# Substitutions in a minibinder against a Mor domain protein

The starting design was an 81-residue minibinder that lay with its second and third helices against the target, a bacterial Mor transcription activator domain-containing protein. All structures and binding effects described here were computed, not observed experimentally.

Target sequence: MTIDELETAMGEAALVTLLRYFGGRRLYVPRNMHADHHIACVVGTDAALALAELVRGEYVDLPTLARYDRMDKRNRIVGLRKKGKSLDMIAWECGCSRRYVMQVCKESREEIDREIPGPKFRQMDLPIFAGAR

Starting binder sequence: SVLEEFLAGLAELAQIAKEYADSEEVKNTAIALLLMFTDKLKAAGGNPRAIREALRKQKKHTRSLRKMARKYEPEKAKANQ

Predicted complex (target, then binder):
């Protein structure tokens, strides 16, 4: 069971709430979830039911919210790179340094290369934010 | 006062987490409730009505947590057999 599966089942807002209060800890999710359960109190009944359907009466080791946020930023950086965005545009859009974007893309090179057939994306082939009007 | 009751409730949740430190389920639930109700107190901004509403939920879930914690008492009884 992956964090992406949790996000799909619960929605991002409910997952962030779950990680805020249970993150970095082991959480037991009962098979028979109900509205009065502590999890439902924290994330809402619908999200708690979706979580219980996915986990089915097992313990879940949750990442910290900080780790989730870093993973989400990395996935966004990689996704923008796969769409052909320049390193500078990605850095601006994600609110991080160009150096960090380069590092993430280097670490994910195999994944990015599978998505862009042929020669690697070139900065000179895309519009730059010069004269953004 | 309602604020004093709320703070006593937070202290009780902290004590439950300490008392049941060997139970991941009880400990982690107590910590989650403690964090959530601390956030609700901050969001209340001193408004007595908001604090009283949060206190009602705090008492409800603290009682529910104590019920859950009692499930772990039978494990101690089994260990003494």
């Amino acid at each position: 069971m992956t964090i992406d599966e949790l996000e799909t089942a619960m929605g991002e807002a409910a997952l962030v709430t779950l990680l805020r209060y249970f993150g970095g800890r082991r959480l037991y999710v009962p098979r028979n979830m109900h509205a009065d359960h502590h999890i439902a109190c924290v994330v809402g009944t619908d999200a708690a039911l979706a979580l219980a359907e996915l986990v089915r009466g097992e313990y879940v080791d949750l990442p910290t919210l900080a780790r989730y946020d870093r993973m989400d930023k990395r996935n966004r950086i990689v996704g923008l790179r796969k769409k052909g965005k320049s390193l500078d545009m990605i850095a601006w859009e994600c609110g991080c340094s160009r150096r960090y974007v380069m590092q993430v893309c280097k670490e994910s090179r195999e994944e990015i290369d599978r998505e862009i057939p042929g020669p690697k994306f070139r900065q000179m082939d895309l519009p730059i934010f010069a004269g953004a009007r | 006062s309602v604020l004093e009751e709320f703070l006593a409730g937070l202290a009780e949740l902290a004590q439950i987490a300490k008392e049941y430190a060997d139970s991941e389920e009880v400990k982690n639930t107590a910590i989650a409730l403690l964090l959530m109700f601390t956030d609700k107190l901050k969001a209340a901004g001193g408004n007595p009505r908001a604090i009283r509403e949060a206190l009602r939920k705090q008492k409800k879930h603290t009682r529910s947590l104590r019920k859950m914690a009692r499930k772990y008492e039978p494990e101690k009884a089994k260990a003494n057999q």

Helix 2 supplied most of the interface. Binder A32, L35, M36 and D39 gathered around target Y21, with M36 also reaching target C41 and V42, and D39 forming a salt bridge with target R20. Earlier in the helix, binder E25, N28 and I31 met the target strand carrying R25, R26 and Y28, while binder T29 rested against target H38. On helix 3, binder K60, H61 and M68 contacted target D36, C41 and H38, respectively.

Each step was made from, and compared with, the best design so far, called the incumbent.

## 1. N28→Q

Binder N28→Q was predicted to bind more weakly than the incumbent, the starting design. N28 had lain against target R25 and hydrogen-bonded to the backbone of target R26. Glutamine keeps the amide but extends it by one methylene, which may have spoiled the fit to a backbone partner with little freedom to move. The variant could not be placed reliably on the target and was dropped.

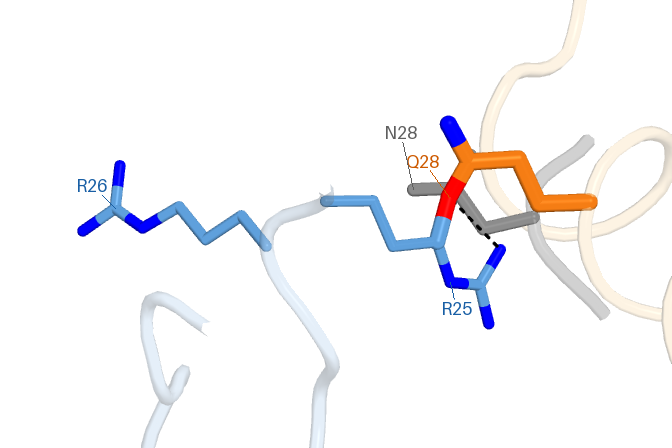
Binder N28→Q beside target R25 and R26, with the old side chain in gray, the new one in orange and target residues in blue. Here and below, any dashes link polar atoms that lie close in one sampled model; the text follows the consensus of the predictions, so the two can differ.

## 2. N28→D and T29→N

Grafting N28→D and T29→N onto the incumbent greatly loosened its predicted grip, and no dependable bound structure emerged. Aspartate lacks the amide hydrogens that binder N28 could offer to the backbone of target R26, and asparagine lacks the branched shape that binder T29 presented to target H38. Either change could have been responsible, and neither was kept.

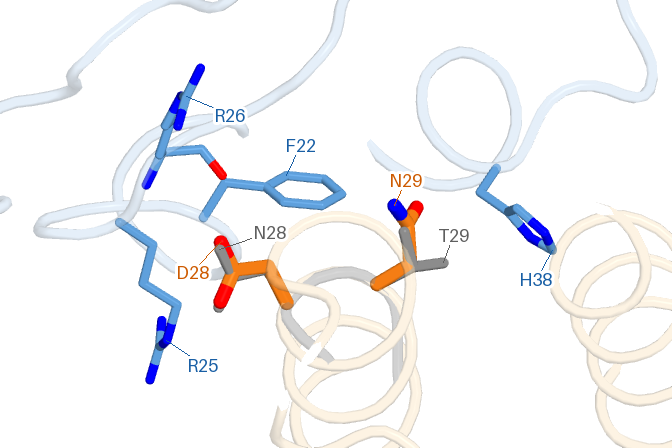
Binder N28→D and T29→N, laid onto the earlier design's pose, near target F22, R25, R26 and H38.

## 3. M36→F

With M36→F, the binder ranked far above the incumbent in predicted binding. Phenylalanine contacted the same target residues as methionine: Y21, C41 and V42. Its broad, rigid ring probably filled this hydrophobic patch more fully and gave up less flexibility on binding. Binder H61 also came to rest against target D36. This variant became the incumbent.

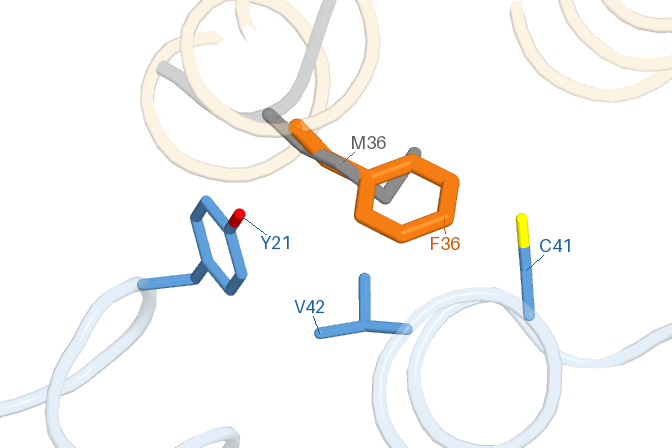
Binder M36→F with target Y21, C41 and V42.

## 4. D39→E and K60→A

Against the new incumbent, D39→E with K60→A gave much weaker computed binding. Binder E39 preserved aspartate's salt bridge to target R20, along with its hydrogen bond and packing with target Y21. Binder A60, however, lost both the packing and the salt bridge that lysine had made with target D36. That loss was the more visible explanation, but a cost from the longer glutamate could not be excluded. The pair was discarded.

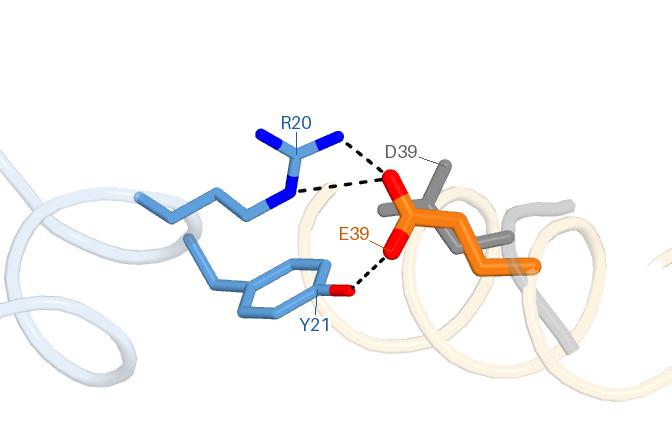
Binder D39→E with target R20 and Y21.

## 5. F36→L and D39→E

Introducing F36→L and D39→E sharply loosened the modelled hold on the target and left the binding mode uncertain. Leucine is hydrophobic but smaller than phenylalanine, so it may have covered target Y21, C41 and V42 less completely. Its effect could not be separated from that of lengthening the binder's acid beside target R20. The incumbent stayed.

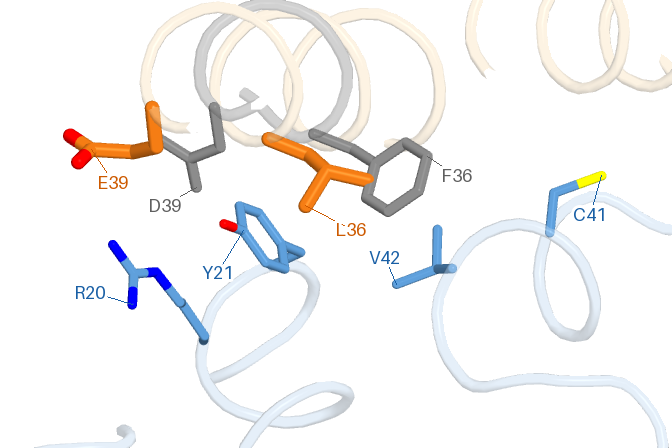
Binder F36→L and D39→E with target R20, Y21, C41 and V42.

## 6. G45→K

With G45→K, the binder was predicted to rank alongside the incumbent. This position lay in a binder loop, where neither glycine nor lysine made lasting contact with the target. The added charge apparently found no partner, and it was not carried forward.

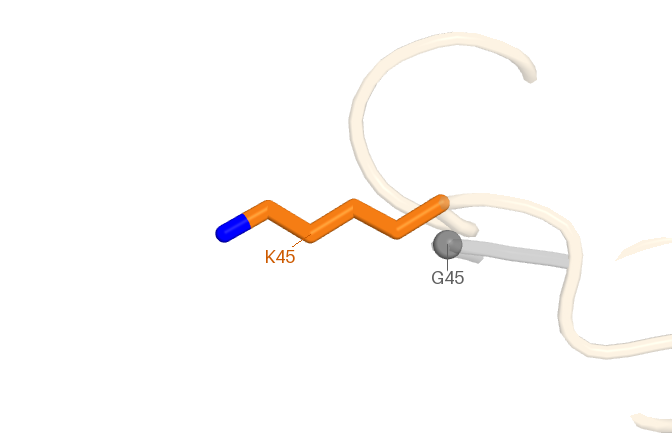
Binder G45→K, with no target residue close enough to be drawn.

## 7. K27→R

K27→R was equivalent to the incumbent in computed binding. Although on binder helix 2, neither lysine nor arginine engaged the target consistently, and the exchange preserved the positive charge. A salt bridge appeared between binder E24 and target R26 without improving the ranking, so the binder kept K27.

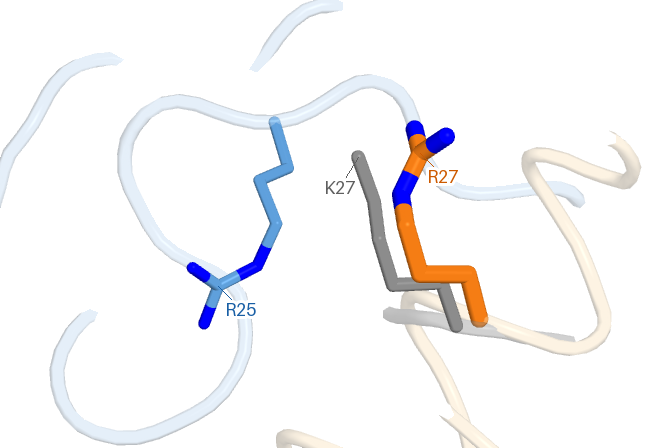
Binder K27→R near target R25.

## 8. L35→F and F36→E

Grafting L35→F and F36→E onto the incumbent severely weakened its expected grip, and the complex could not be modelled with confidence. Both original residues had leaned on target Y21, with binder F36 also covering target C41 and V42. Burying a carboxylate there would strip it of water without an obvious compensating charge. This made F36→E the likelier cause, although L35→F was not tested alone. Both were rejected.

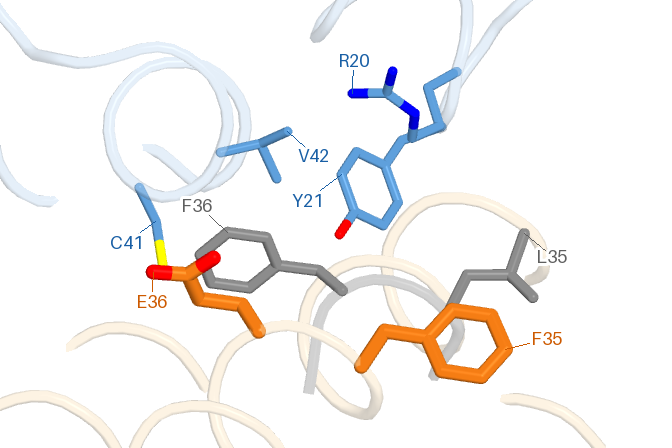
Binder L35→F and F36→E with target R20, Y21, C41 and V42.

## 9. D39→E and H61→F

With D39→E and H61→F, the binder fell far below the incumbent in predicted binding. Binder H61 had contacted target D36 and C41, and phenylalanine would place a wholly nonpolar ring beside that aspartate. The variant had no well-defined position on the target, so this explanation remained conjecture, and the glutamate near target R20 may also have contributed. Neither substitution was retained.

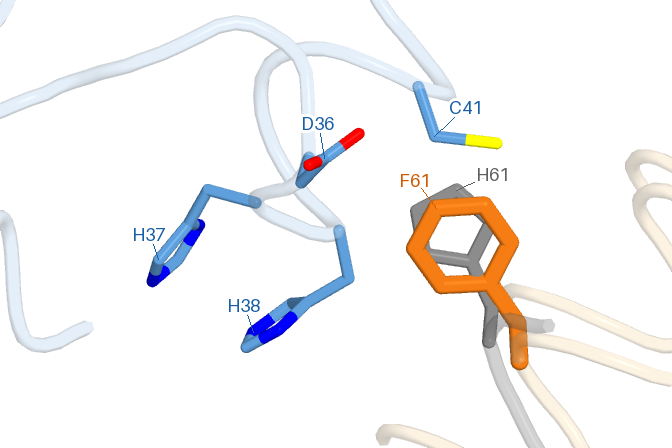
Binder H61→F with target D36, H37, H38 and C41.

## 10. A32→N and L33→V

A32→N with L33→V was predicted to bind far more weakly than the incumbent. Binder A32 had sat against target Y21 and F22, where asparagine may have been too bulky. Binder L33 had reached target H38 in the incumbent, whereas valine is shorter and less favorable in a helix. No reliable structure was available to distinguish these possibilities, and the pair was set aside.

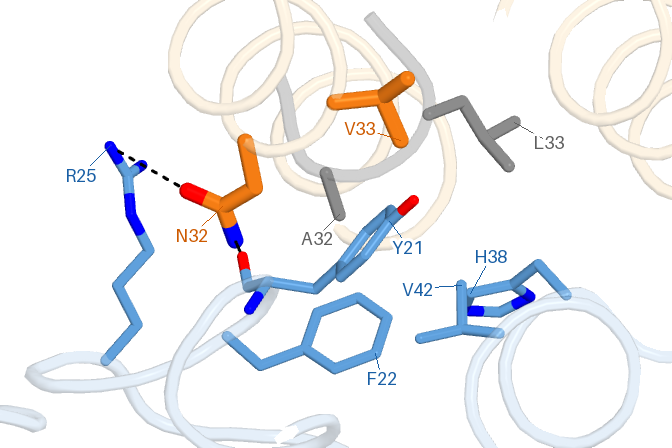
Binder A32→N and L33→V with target Y21, F22, R25, H38 and V42.

## 11. E25→R and F36→M

Adding E25→R and F36→M greatly loosened the computed grip and left the binder's placement unresolved. F36→M reversed the substitution of step 3, which could by itself account for a large loss. Any further effect of reversing the charge at binder position 25, which had touched target Y28, was unknown. The incumbent was unchanged.

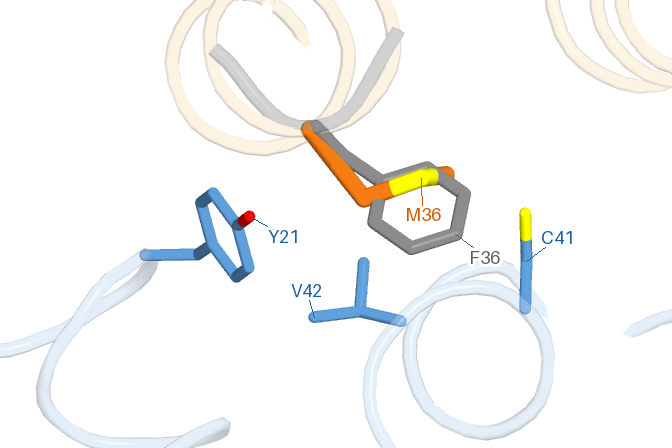
Binder F36→M with target Y21, C41 and V42.

## 12. L35→W

With L35→W, the binder ranked level with the incumbent in predicted affinity. Tryptophan lay against target Y21 as leucine had, and binder N28 gained a hydrogen bond to target R25. The position evidently had room for a large ring, but the extra surface reached no new partner. The binder retained L35.

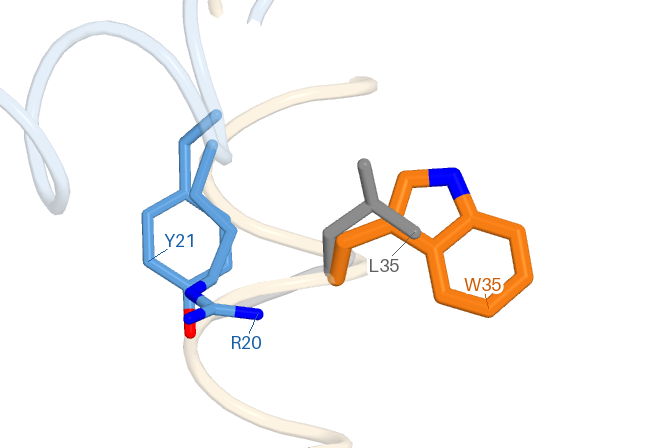
Binder L35→W with target R20 and Y21.

## 13. T29→Q

Compared with the incumbent, T29→Q gave much weaker modelled binding. Glutamine both touched and hydrogen-bonded to target H38, just as threonine did in the incumbent, and binder H61 gained a hydrogen bond to the backbone of target D36. The contacts therefore did not explain the loss. The substitution was dropped.

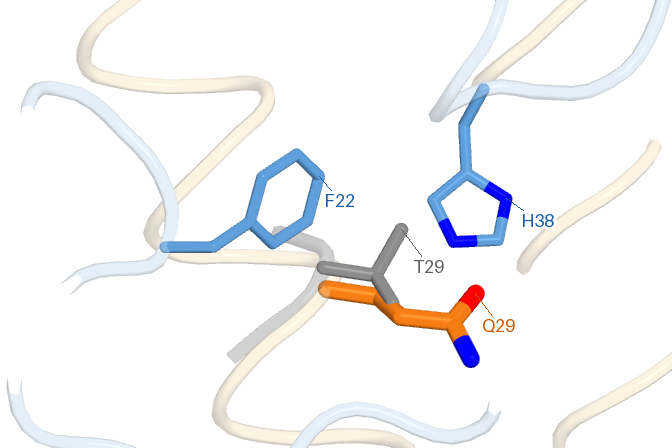
Binder T29→Q with target F22 and H38.

## 14. L33→Q

Grafting L33→Q onto the incumbent made its predicted grip far looser, with no trustworthy bound arrangement. Binder L33 had offered a nonpolar surface to target H38. A polar amide may have disturbed that contact or the packing of the binder's own helices, and leucine was kept.

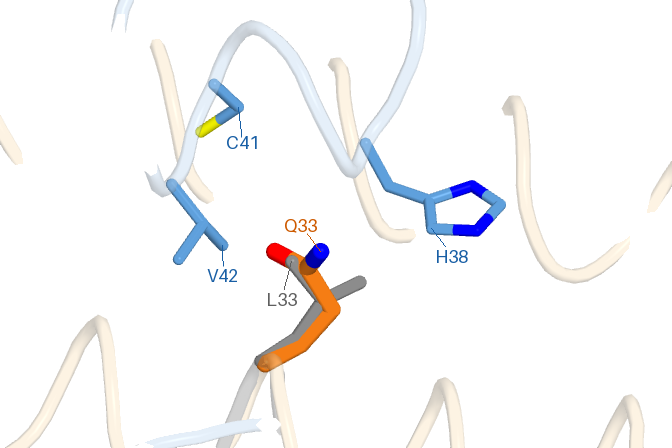
Binder L33→Q, laid onto the earlier design's pose, near target H38, C41 and V42.

## 15. A32→S

With A32→S, the binder was expected to bind about as well as the incumbent. Serine stayed against target F22 and formed hydrogen bonds to target R25 and the backbone of target Y21. Meanwhile, binder T29 lost its hydrogen bond to target H38, and binder H61 lost its packing against target D36. These gains and losses may have offset each other. Serine was tolerated but not adopted.

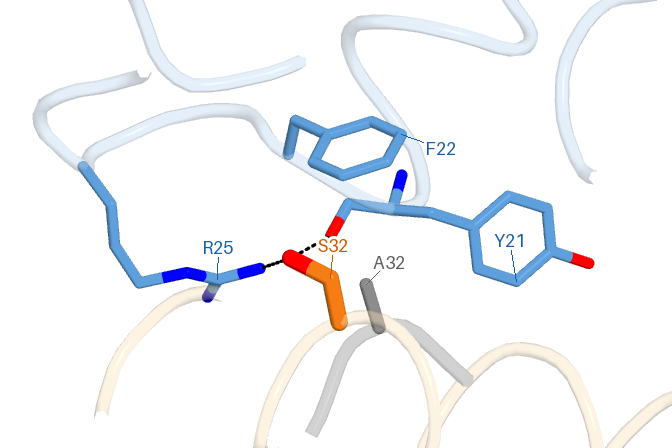
Binder A32→S with target Y21, F22 and R25.

## 16. K27→E and T29→F

K27→E with T29→F matched the incumbent in predicted binding. Binder position 27 still had no stable target partner. Binder F29 gave up threonine's hydrogen bond but spread across target F22, L27, H37, H38 and I39. Binder N28 also gained a hydrogen bond to target R25, and binder H61 gained packing and a hydrogen bond with target H38. The broader interface brought no computed advantage, and the incumbent stood.

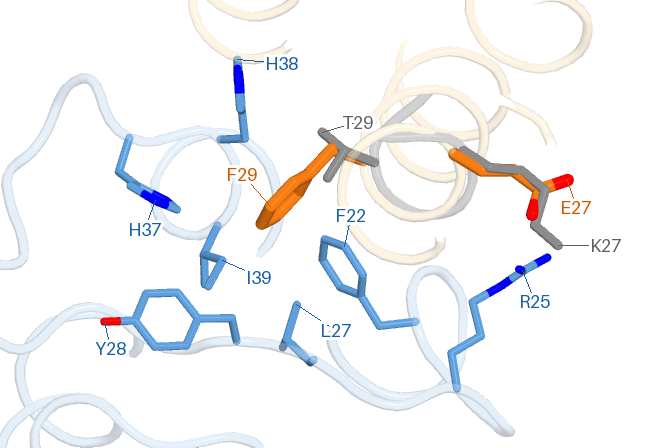
Binder K27→E and T29→F with target F22, R25, L27, Y28, H37, H38 and I39.

## 17. T29→G and A32→G

Grafting T29→G and A32→G onto the incumbent improved its predicted grip. Binder G29 only grazed target F22 and H38, losing threonine's hydrogen bond, and binder G32 kept little of alanine's contact with target Y21 and F22. Elsewhere, binder L33 and F37 reached target C41, and binder E24 formed a salt bridge with target R26. Binder D39 lost its salt bridge with target R20, and binder K60 lost its packing against target D36.

Glycine usually destabilizes helices, but removing these side chains may have let helix 2 settle more favorably against the target. Neither substitution was tested alone, so the gain belonged to the pair, and both were carried forward.

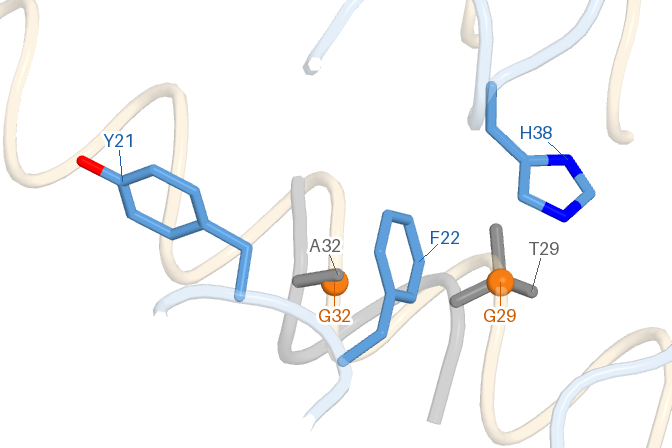
Binder T29→G and A32→G with target Y21, F22 and H38.

## Final design and target preferences

The best design came from step 17 and combined T29→G, A32→G and M36→F. It ranked far above the start in predicted binding, with a confidently modelled interface.

Final binder sequence: SVLEEFLAGLAELAQIAKEYADSEEVKNGAIGLLLFFTDKLKAAGGNPRAIREALRKQKKHTRSLRKMARKYEPEKAKANQ

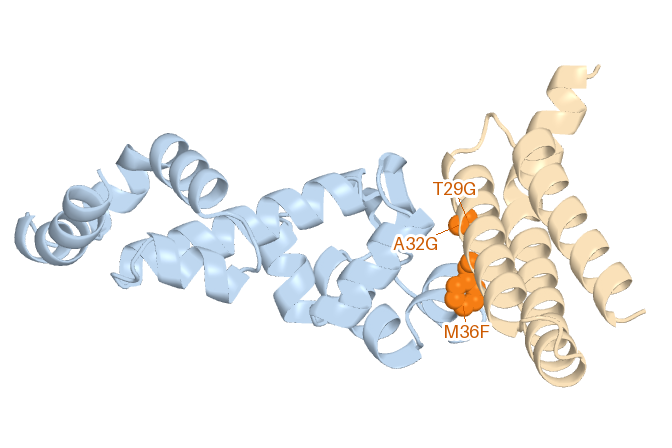
The final complex, with the target in pale blue, the binder in pale orange and the side chains that differ from the start as orange spheres.

The predictions favored a helix 2 anchored by phenylalanine at binder position 36, against target Y21, C41 and V42. Around it, they favored leucine at binder position 33 beside target H38, and the short amide of binder N28 at the backbone of target R26. Binder position 35 accepted leucine or tryptophan against target Y21, and positions 27 and 45 tolerated the changes tried.

Binder positions 29 and 32 did best as a glycine pair. Position 32 also accepted the small side chains of alanine and serine. Position 29 followed no simple size rule, since glutamine was costly while a variant carrying phenylalanine held level.

The favored design also kept binder D39 hydrogen-bonded to target Y21. On helix 3, binder K60 formed a salt bridge with target D36, whose backbone was hydrogen-bonded by binder H61 and S64. Binder K57 engaged target C41, and binder M68 lay against target H38.

The predictions argued against glutamine at binder positions 28, 29 and 33, and methionine at 36. F36→L, F36→E, N28→D, T29→N, A32→N, L33→V, E25→R, K60→A and H61→F appeared only in poorly ranked pairs, so their individual costs remained uncertain. The same held for D39→E, although every variant containing it was predicted to bind far more weakly than its incumbent.